# Reading the interface of a minibinder against a DNA glycosylase

The target is a DNA glycosylase from Bacillota, or possibly one domain of it.

Target sequence: MIRNILPPVVDEHTRVLIVGSMPGVQSLEKQQYYGHPRNHFWRIIGSITNHAVPESYEERLQLVRQHGIGLWDVIQSCERIGSLDSKIKNEIPNDFIELFTRFPQIEAVFFNGTKAYDVFQKKIGFELLTGREYYKMPSTSPVPGRNIKTFEQKVEIWRMLEKYI

Starting binder sequence: QRRPLTPHERYEQMAKRAAGLIKLLRRGFVKSLRKFRIVAALFRRNVREALRGVRQSSVRPGENRRYLARLEREFRRAVRGFRRRLAAQ

Every structure here is predicted, and every outcome rests on a computed rating of the interface, so neither is a measurement.

## Binder helix 1 beside the target's E127 to R132

What does G20Y do? The binder's G20 sits in helix 1, where it only grazes the target's E127 and T130.

Result: The mutant scores far below the starting design, which remains the running best. The prediction cannot place it on the target with confidence, so Y20 has no reliable contacts to describe. Glycine has only a hydrogen for a side chain, and a likely explanation is that the helix lies too close to the target here to admit an aromatic ring.

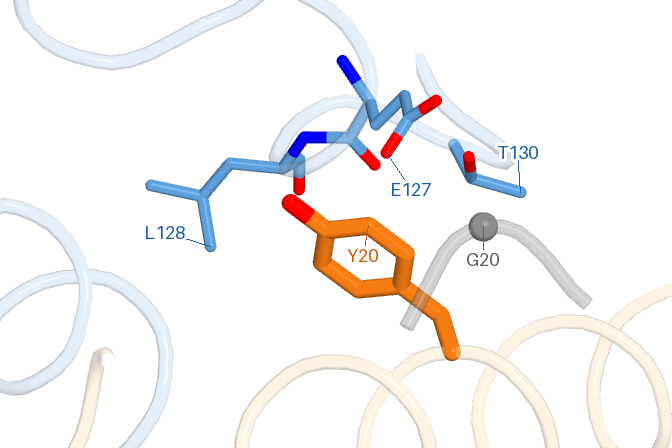
G20Y beside the target's E127, L128 and T130, with the old side chain in gray, the new one in orange and target residues in blue. Here and below, any dashes link polar atoms that lie close in one sampled model; some don't hold up in repeat predictions, and the text doesn't count them.

How does R17H fare, one turn earlier in the helix? The binder's R17 hydrogen-bonds to the target's backbone at P104 and I106 and rests against G131 and R132, although R132 shares its positive charge.

Result: This mutant scores below the running best and is set aside. H17 still meets the target's R132, but the backbone hydrogen bonds and the G131 contact are gone, and the binder's R2 loses touch with the target's Y164. Histidine is probably too short to reach the backbone oxygens, and those bonds seem to be worth more than any relief from charge repulsion.

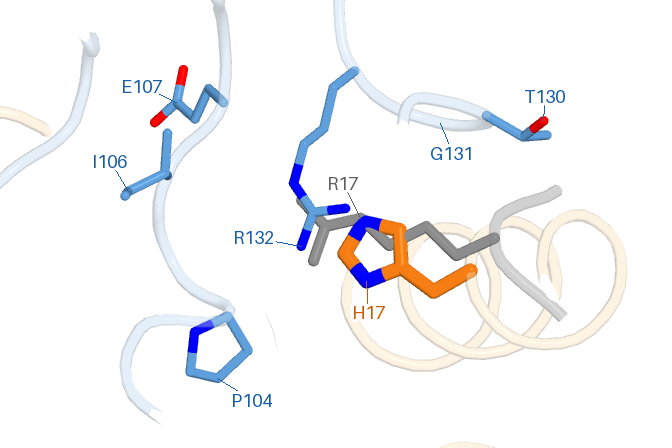
R17H with the target's P104, I106, G131 and R132.

## Binder helix 2 and the target's D95

What follows from K35Q? In helix 2, the binder's K35 forms a salt bridge with the target's D95.

Result: K35Q scores above the running best and is carried forward. The salt bridge disappears, and Q35 makes only faint contact with the target's D95 and I97, so the contacts do not explain the gain. One possibility is that the charge pair contributes little, since lysine gives up both water and freedom of movement to form it. A neutral glutamine may also ease repulsion within a helix rich in positive residues.

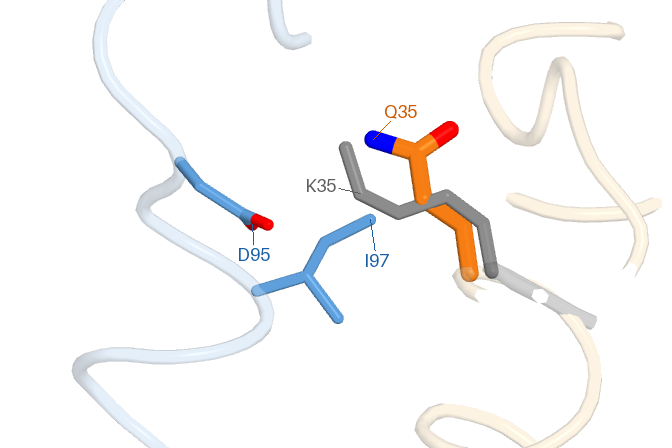
K35Q with the target's D95 and I97.

Does A41I make a difference? The binder's A41 lies further along helix 2 and has no consistent contact with the target.

Result: The mutant scores about level with the running best, and A41 stays. I41 finds no lasting partner on the target either. A larger hydrophobic side chain presumably adds little when there is no target surface for it to cover.

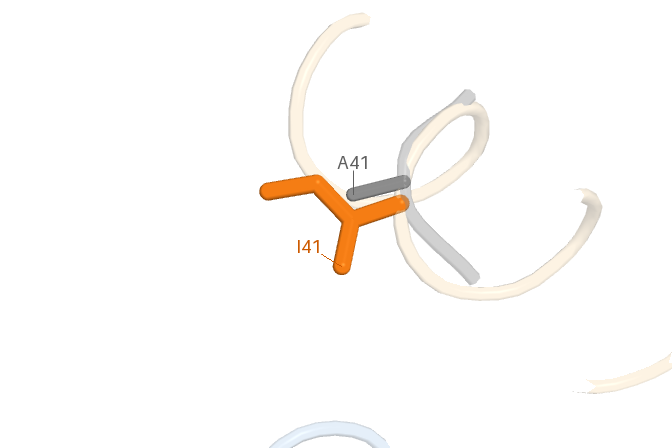
A41I, with no target residue near enough to be drawn.

## The face of binder helix 1, from position 17 to position 24

What happens with K23H? The binder's K23, in helix 1, lies against the target's E127 without forming a salt bridge to it.

Result: There is essentially no change in the score, and the mutation is not kept. H23 also lies against E127. Elsewhere, the binder's R27 stops packing against that glutamate, and its R45 loses a hydrogen bond to the backbone of the target's T101. The even outcome suggests that position 23 does not need a full positive charge, despite its acidic neighbor.

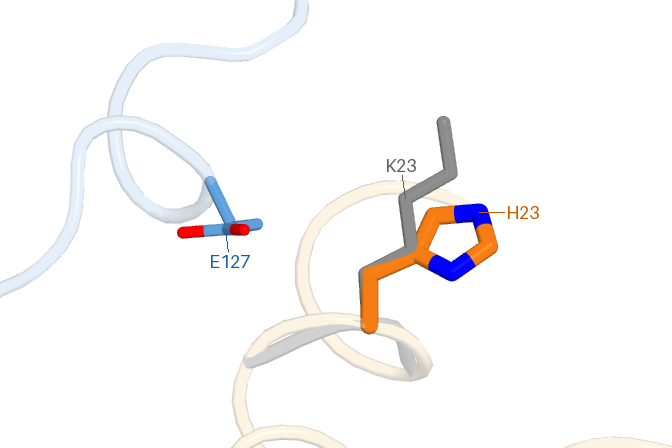
K23H next to the target's E127.

And what about K23A? This mutation replaces the same lysine, resting on the target's E127, with a residue whose side chain is a single methyl group.

Result: The alanine mutant scores above the running best and takes its place, so the design now carries K23A and K35Q. A23 keeps the contact with E127. Since lysine, histidine and alanine all touch the same residue, that contact alone cannot account for the difference. Alanine favors a helix and has no flexible side chain to immobilize, so it may make the contact at a lower cost than the other two.

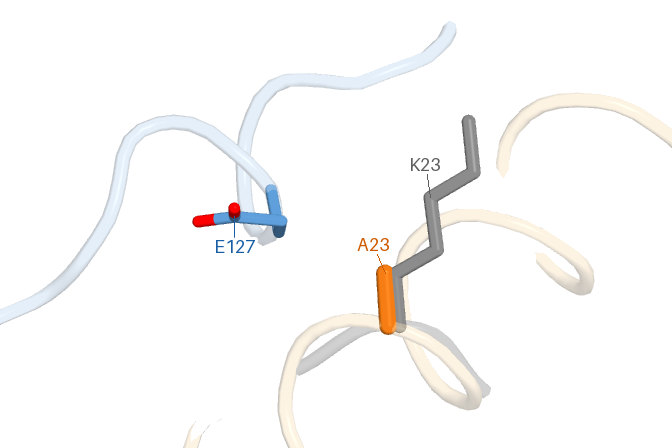
K23A next to the target's E127.

How does R17L compare? In the running best, the binder's R17 donates a hydrogen bond to the backbone of the target's P104 and lies against G131 and the like-charged R132.

Result: R17L scores far below the running best, and arginine is retained. L17 touches the target's T130 in place of the former partners. The binder's K16 loses the target's G131, and its L24 loses I97. New contacts appear, from the binder's F29 to the target's K122 and a hydrogen bond from its Q35 to D95, but they evidently do not compensate. Taken with R17H, this points to a need for a long hydrogen-bond donor: histidine lacks the reach, and leucine's side chain cannot donate at all.

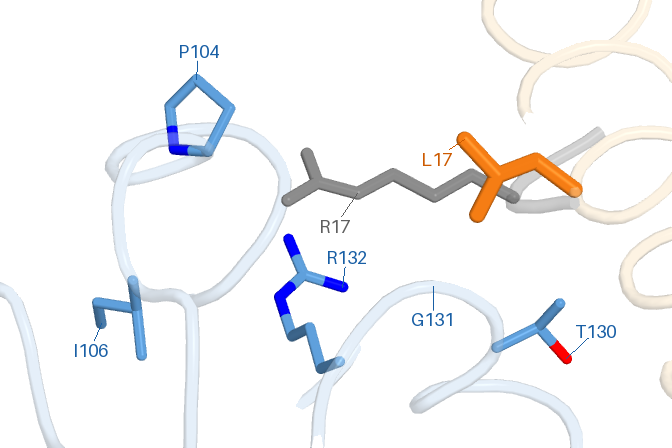
R17L with the target's P104, I106, T130, G131 and R132.

What is the effect of G20N? The binder's G20 still brushes the target's E127 and T130, and asparagine is polar and considerably smaller than tyrosine.

Result: Scoring far below the running best, this mutant is dropped. Its position on the target is too uncertain for contacts to be read. Even a modest side chain appears to crowd this spot, which suggests that the value of glycine lies in the room it leaves.

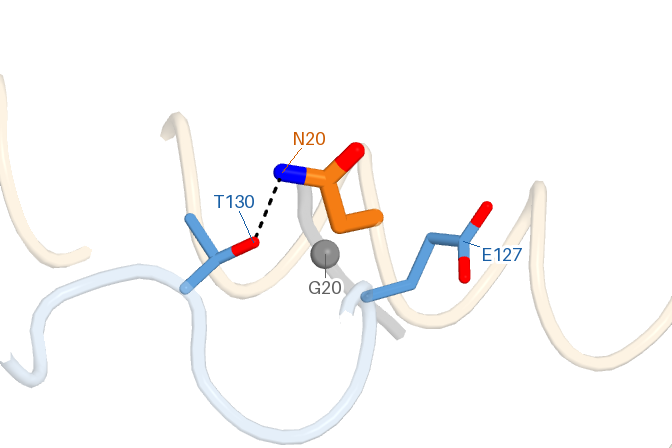
G20N with the target's E127 and T130.

Where does L24Y land? The binder's L24 nestles against the target's I97, E127 and L128, with the isoleucine and leucine offering it a hydrophobic surface.

Result: It scores far below the running best, so L24 remains. Y24 keeps the same partners, adds the target's I124 and hydrogen-bonds to that residue's backbone, while the binder's K16 picks up the target's T130. These added contacts do not explain the drop. The rigid ring and its hydroxyl may fit poorly in a site suited to leucine, and a side chain can touch more of the target while matching it less well.

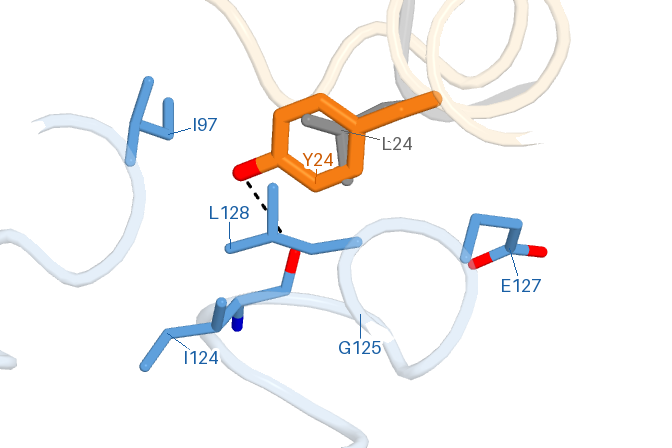
L24Y among the target's I97, I124, G125, E127 and L128.

What does L21I change? The binder's L21 makes only glancing contact with the target's L128, and isoleucine has the same atoms with the branch moved closer to the backbone.

Result: The mutant scores below the running best and is not carried forward. I21 has no steady contact with the target. The light touch on L128 may matter more than it appears to, or branching next to the backbone may sit less comfortably in the helix.

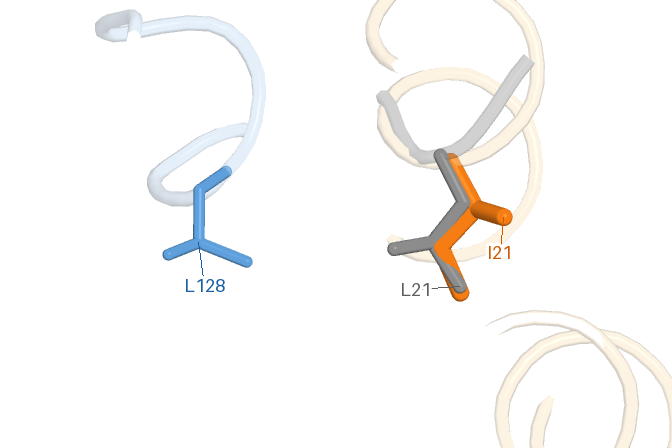
L21I near the target's L128.

How does G20Y behave in a binder that now carries K23A and K35Q? The glycine it replaces remains in slight contact with the target's E127 and T130.

Result: Once again the tyrosine mutant scores far below the running best, and G20 is kept. No dependable arrangement of the complex emerges. Shortening the side chain at position 23, a turn away, apparently opens no room for a ring at position 20.

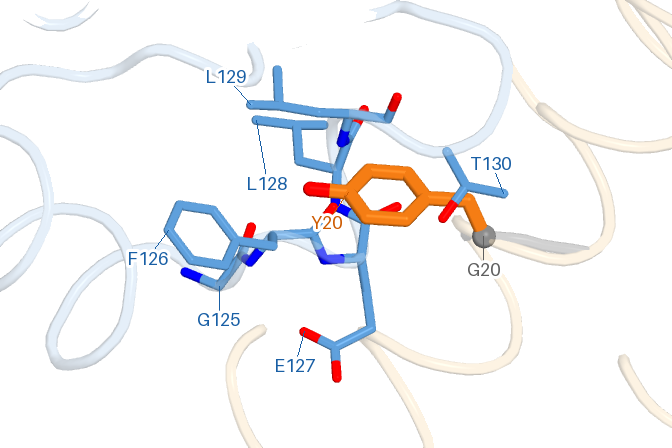
The G20Y mutant laid onto the earlier design's pose, with target residues G125 through T130.

What comes of L24S? Here a small polar residue replaces the binder leucine that sits against the target's I97, E127 and L128.

Result: L24S scores far below the running best and is discarded. S24 forms a hydrogen bond to the backbone of the target's L128, but the leucine's packing is lost. Serine probably leaves the hydrophobic surface uncovered. Both tyrosine and serine gain a backbone hydrogen bond here and still fare badly, which suggests that nonpolar bulk of a suitable size is what counts.

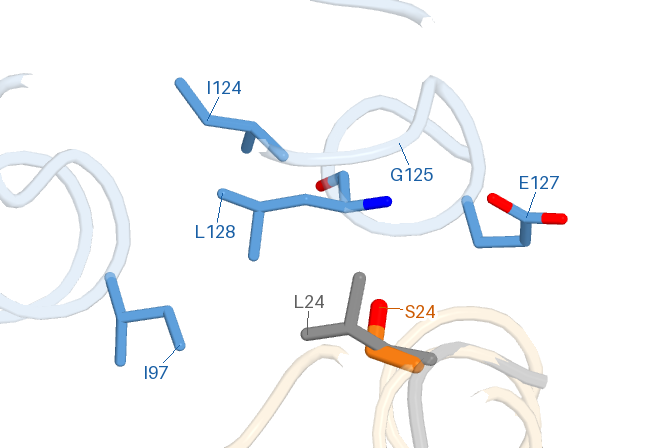
L24S among the target's I97, I124, G125, E127 and L128.

## Binder helix 2, near the target's T101 and beyond

How does L42M turn out? The binder's L42, in helix 2, leans on the target's T101.

Result: The methionine mutant scores above the running best, and L42M is carried forward with K23A and K35Q. M42 holds on to T101 and also reaches the target's F100. Its longer, unbranched side chain can probably extend to a surface that leucine misses, and its polarizable sulfur is generally a good partner for an aromatic ring.

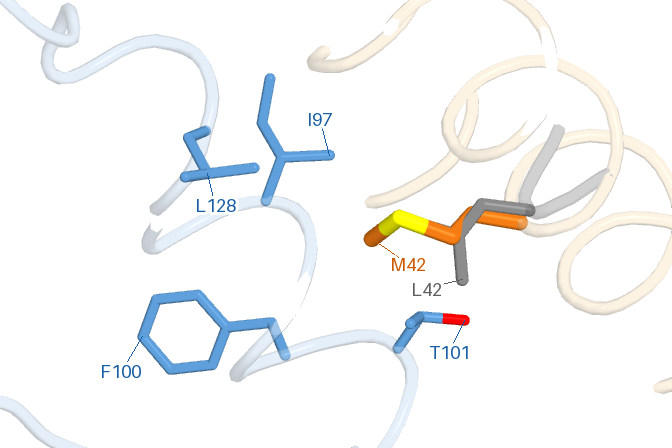
L42M with the target's I97, F100, T101 and L128.

Does G53A matter? The binder's G53 lies about three turns further along helix 2 and makes no stable contact with the target.

Result: The mutant and the running best score about the same, and the design keeps G53. A53 likewise stays out of steady contact. Alanine usually stabilizes a helix relative to glycine, but any such effect here does not seem to reach the predicted interface.

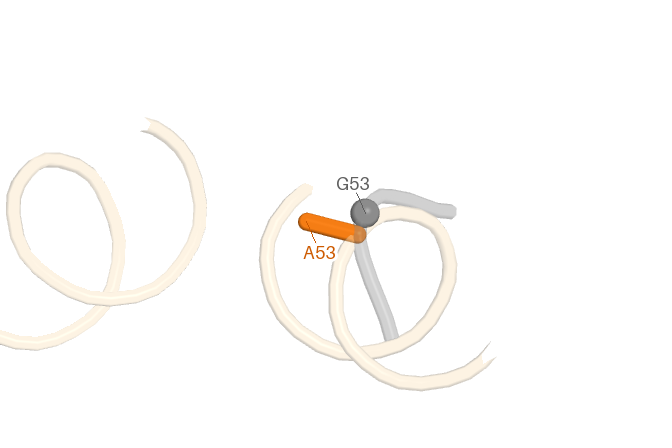
G53A, with no target residue close enough to appear.

## Binder helix 1 at the target's G131

What does K16Q bring? The binder's K16, in helix 1, rests against G131 in a loop of the target.

Result: K16Q scores roughly even with the running best and is not adopted. Q16 only skims the target's T130 and G131. The lysine has no salt bridge with the target to lose, and neither its charge nor its closer contact appears to contribute much.

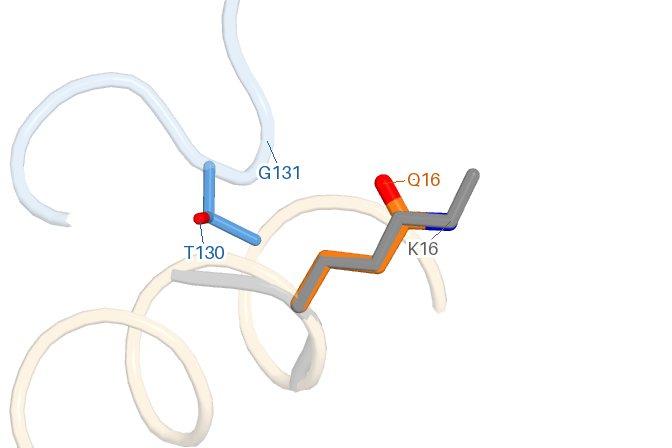
K16Q with the target's T130 and G131.

## The interface as a whole

The best design overall carries K23A, K35Q and L42M. It scores far above the starting design, and its interface is predicted with confidence.

Final binder sequence: QRRPLTPHERYEQMAKRAAGLIALLRRGFVKSLRQFRIVAAMFRRNVREALRGVRQSSVRPGENRRYLARLEREFRRAVRGFRRRLAAQ

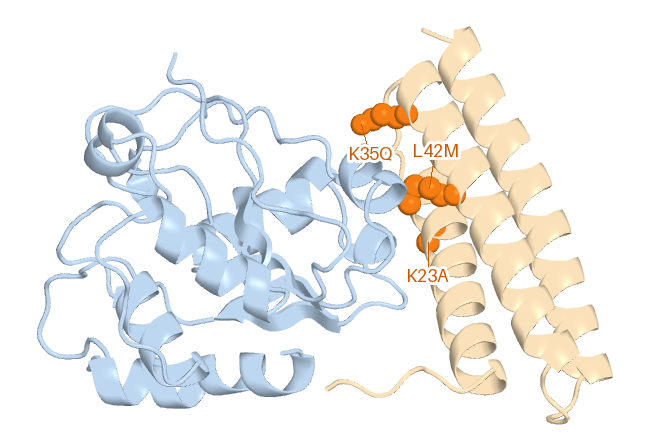
The whole final complex, with the target in pale blue, the binder in pale orange and the side chains changed by K23A, K35Q and L42M as orange spheres.

On binder helix 1, the predictions favor arginine at 17, glycine at 20 and leucine at 24. R17 reaches the backbone of the target's P104, G20 seems to allow a close approach near E127 and T130, and L24 covers the hydrophobic I97 and L128. Around these, leucine is preferred to isoleucine at 21, and alanine to lysine or histidine at 23.

On binder helix 2, they favor a neutral glutamine over lysine at 35 and a flexible, nonpolar methionine at 42. In the final model, Q35 and V39 meet the target's I97, I38 spans its I97, E98 and T101, and M42 lies against its F100 and T101.

Other binder residues complete the modelled interface, though no mutant tests them, just as none tests I38 or V39. R2, R27 and R34 form salt bridges with the target's E107, E127 and E98, respectively. R45 hydrogen-bonds to the target's T101, and F29 lies along its K123 to G125.

The mutations tried at binder positions 16, 41 and 53 make little computed difference. For predicted binding to this target, the main things to avoid are added bulk at 20, a side chain at 17 that cannot hydrogen-bond to the target's backbone, and a bulky tyrosine or small polar serine in place of the leucine at 24.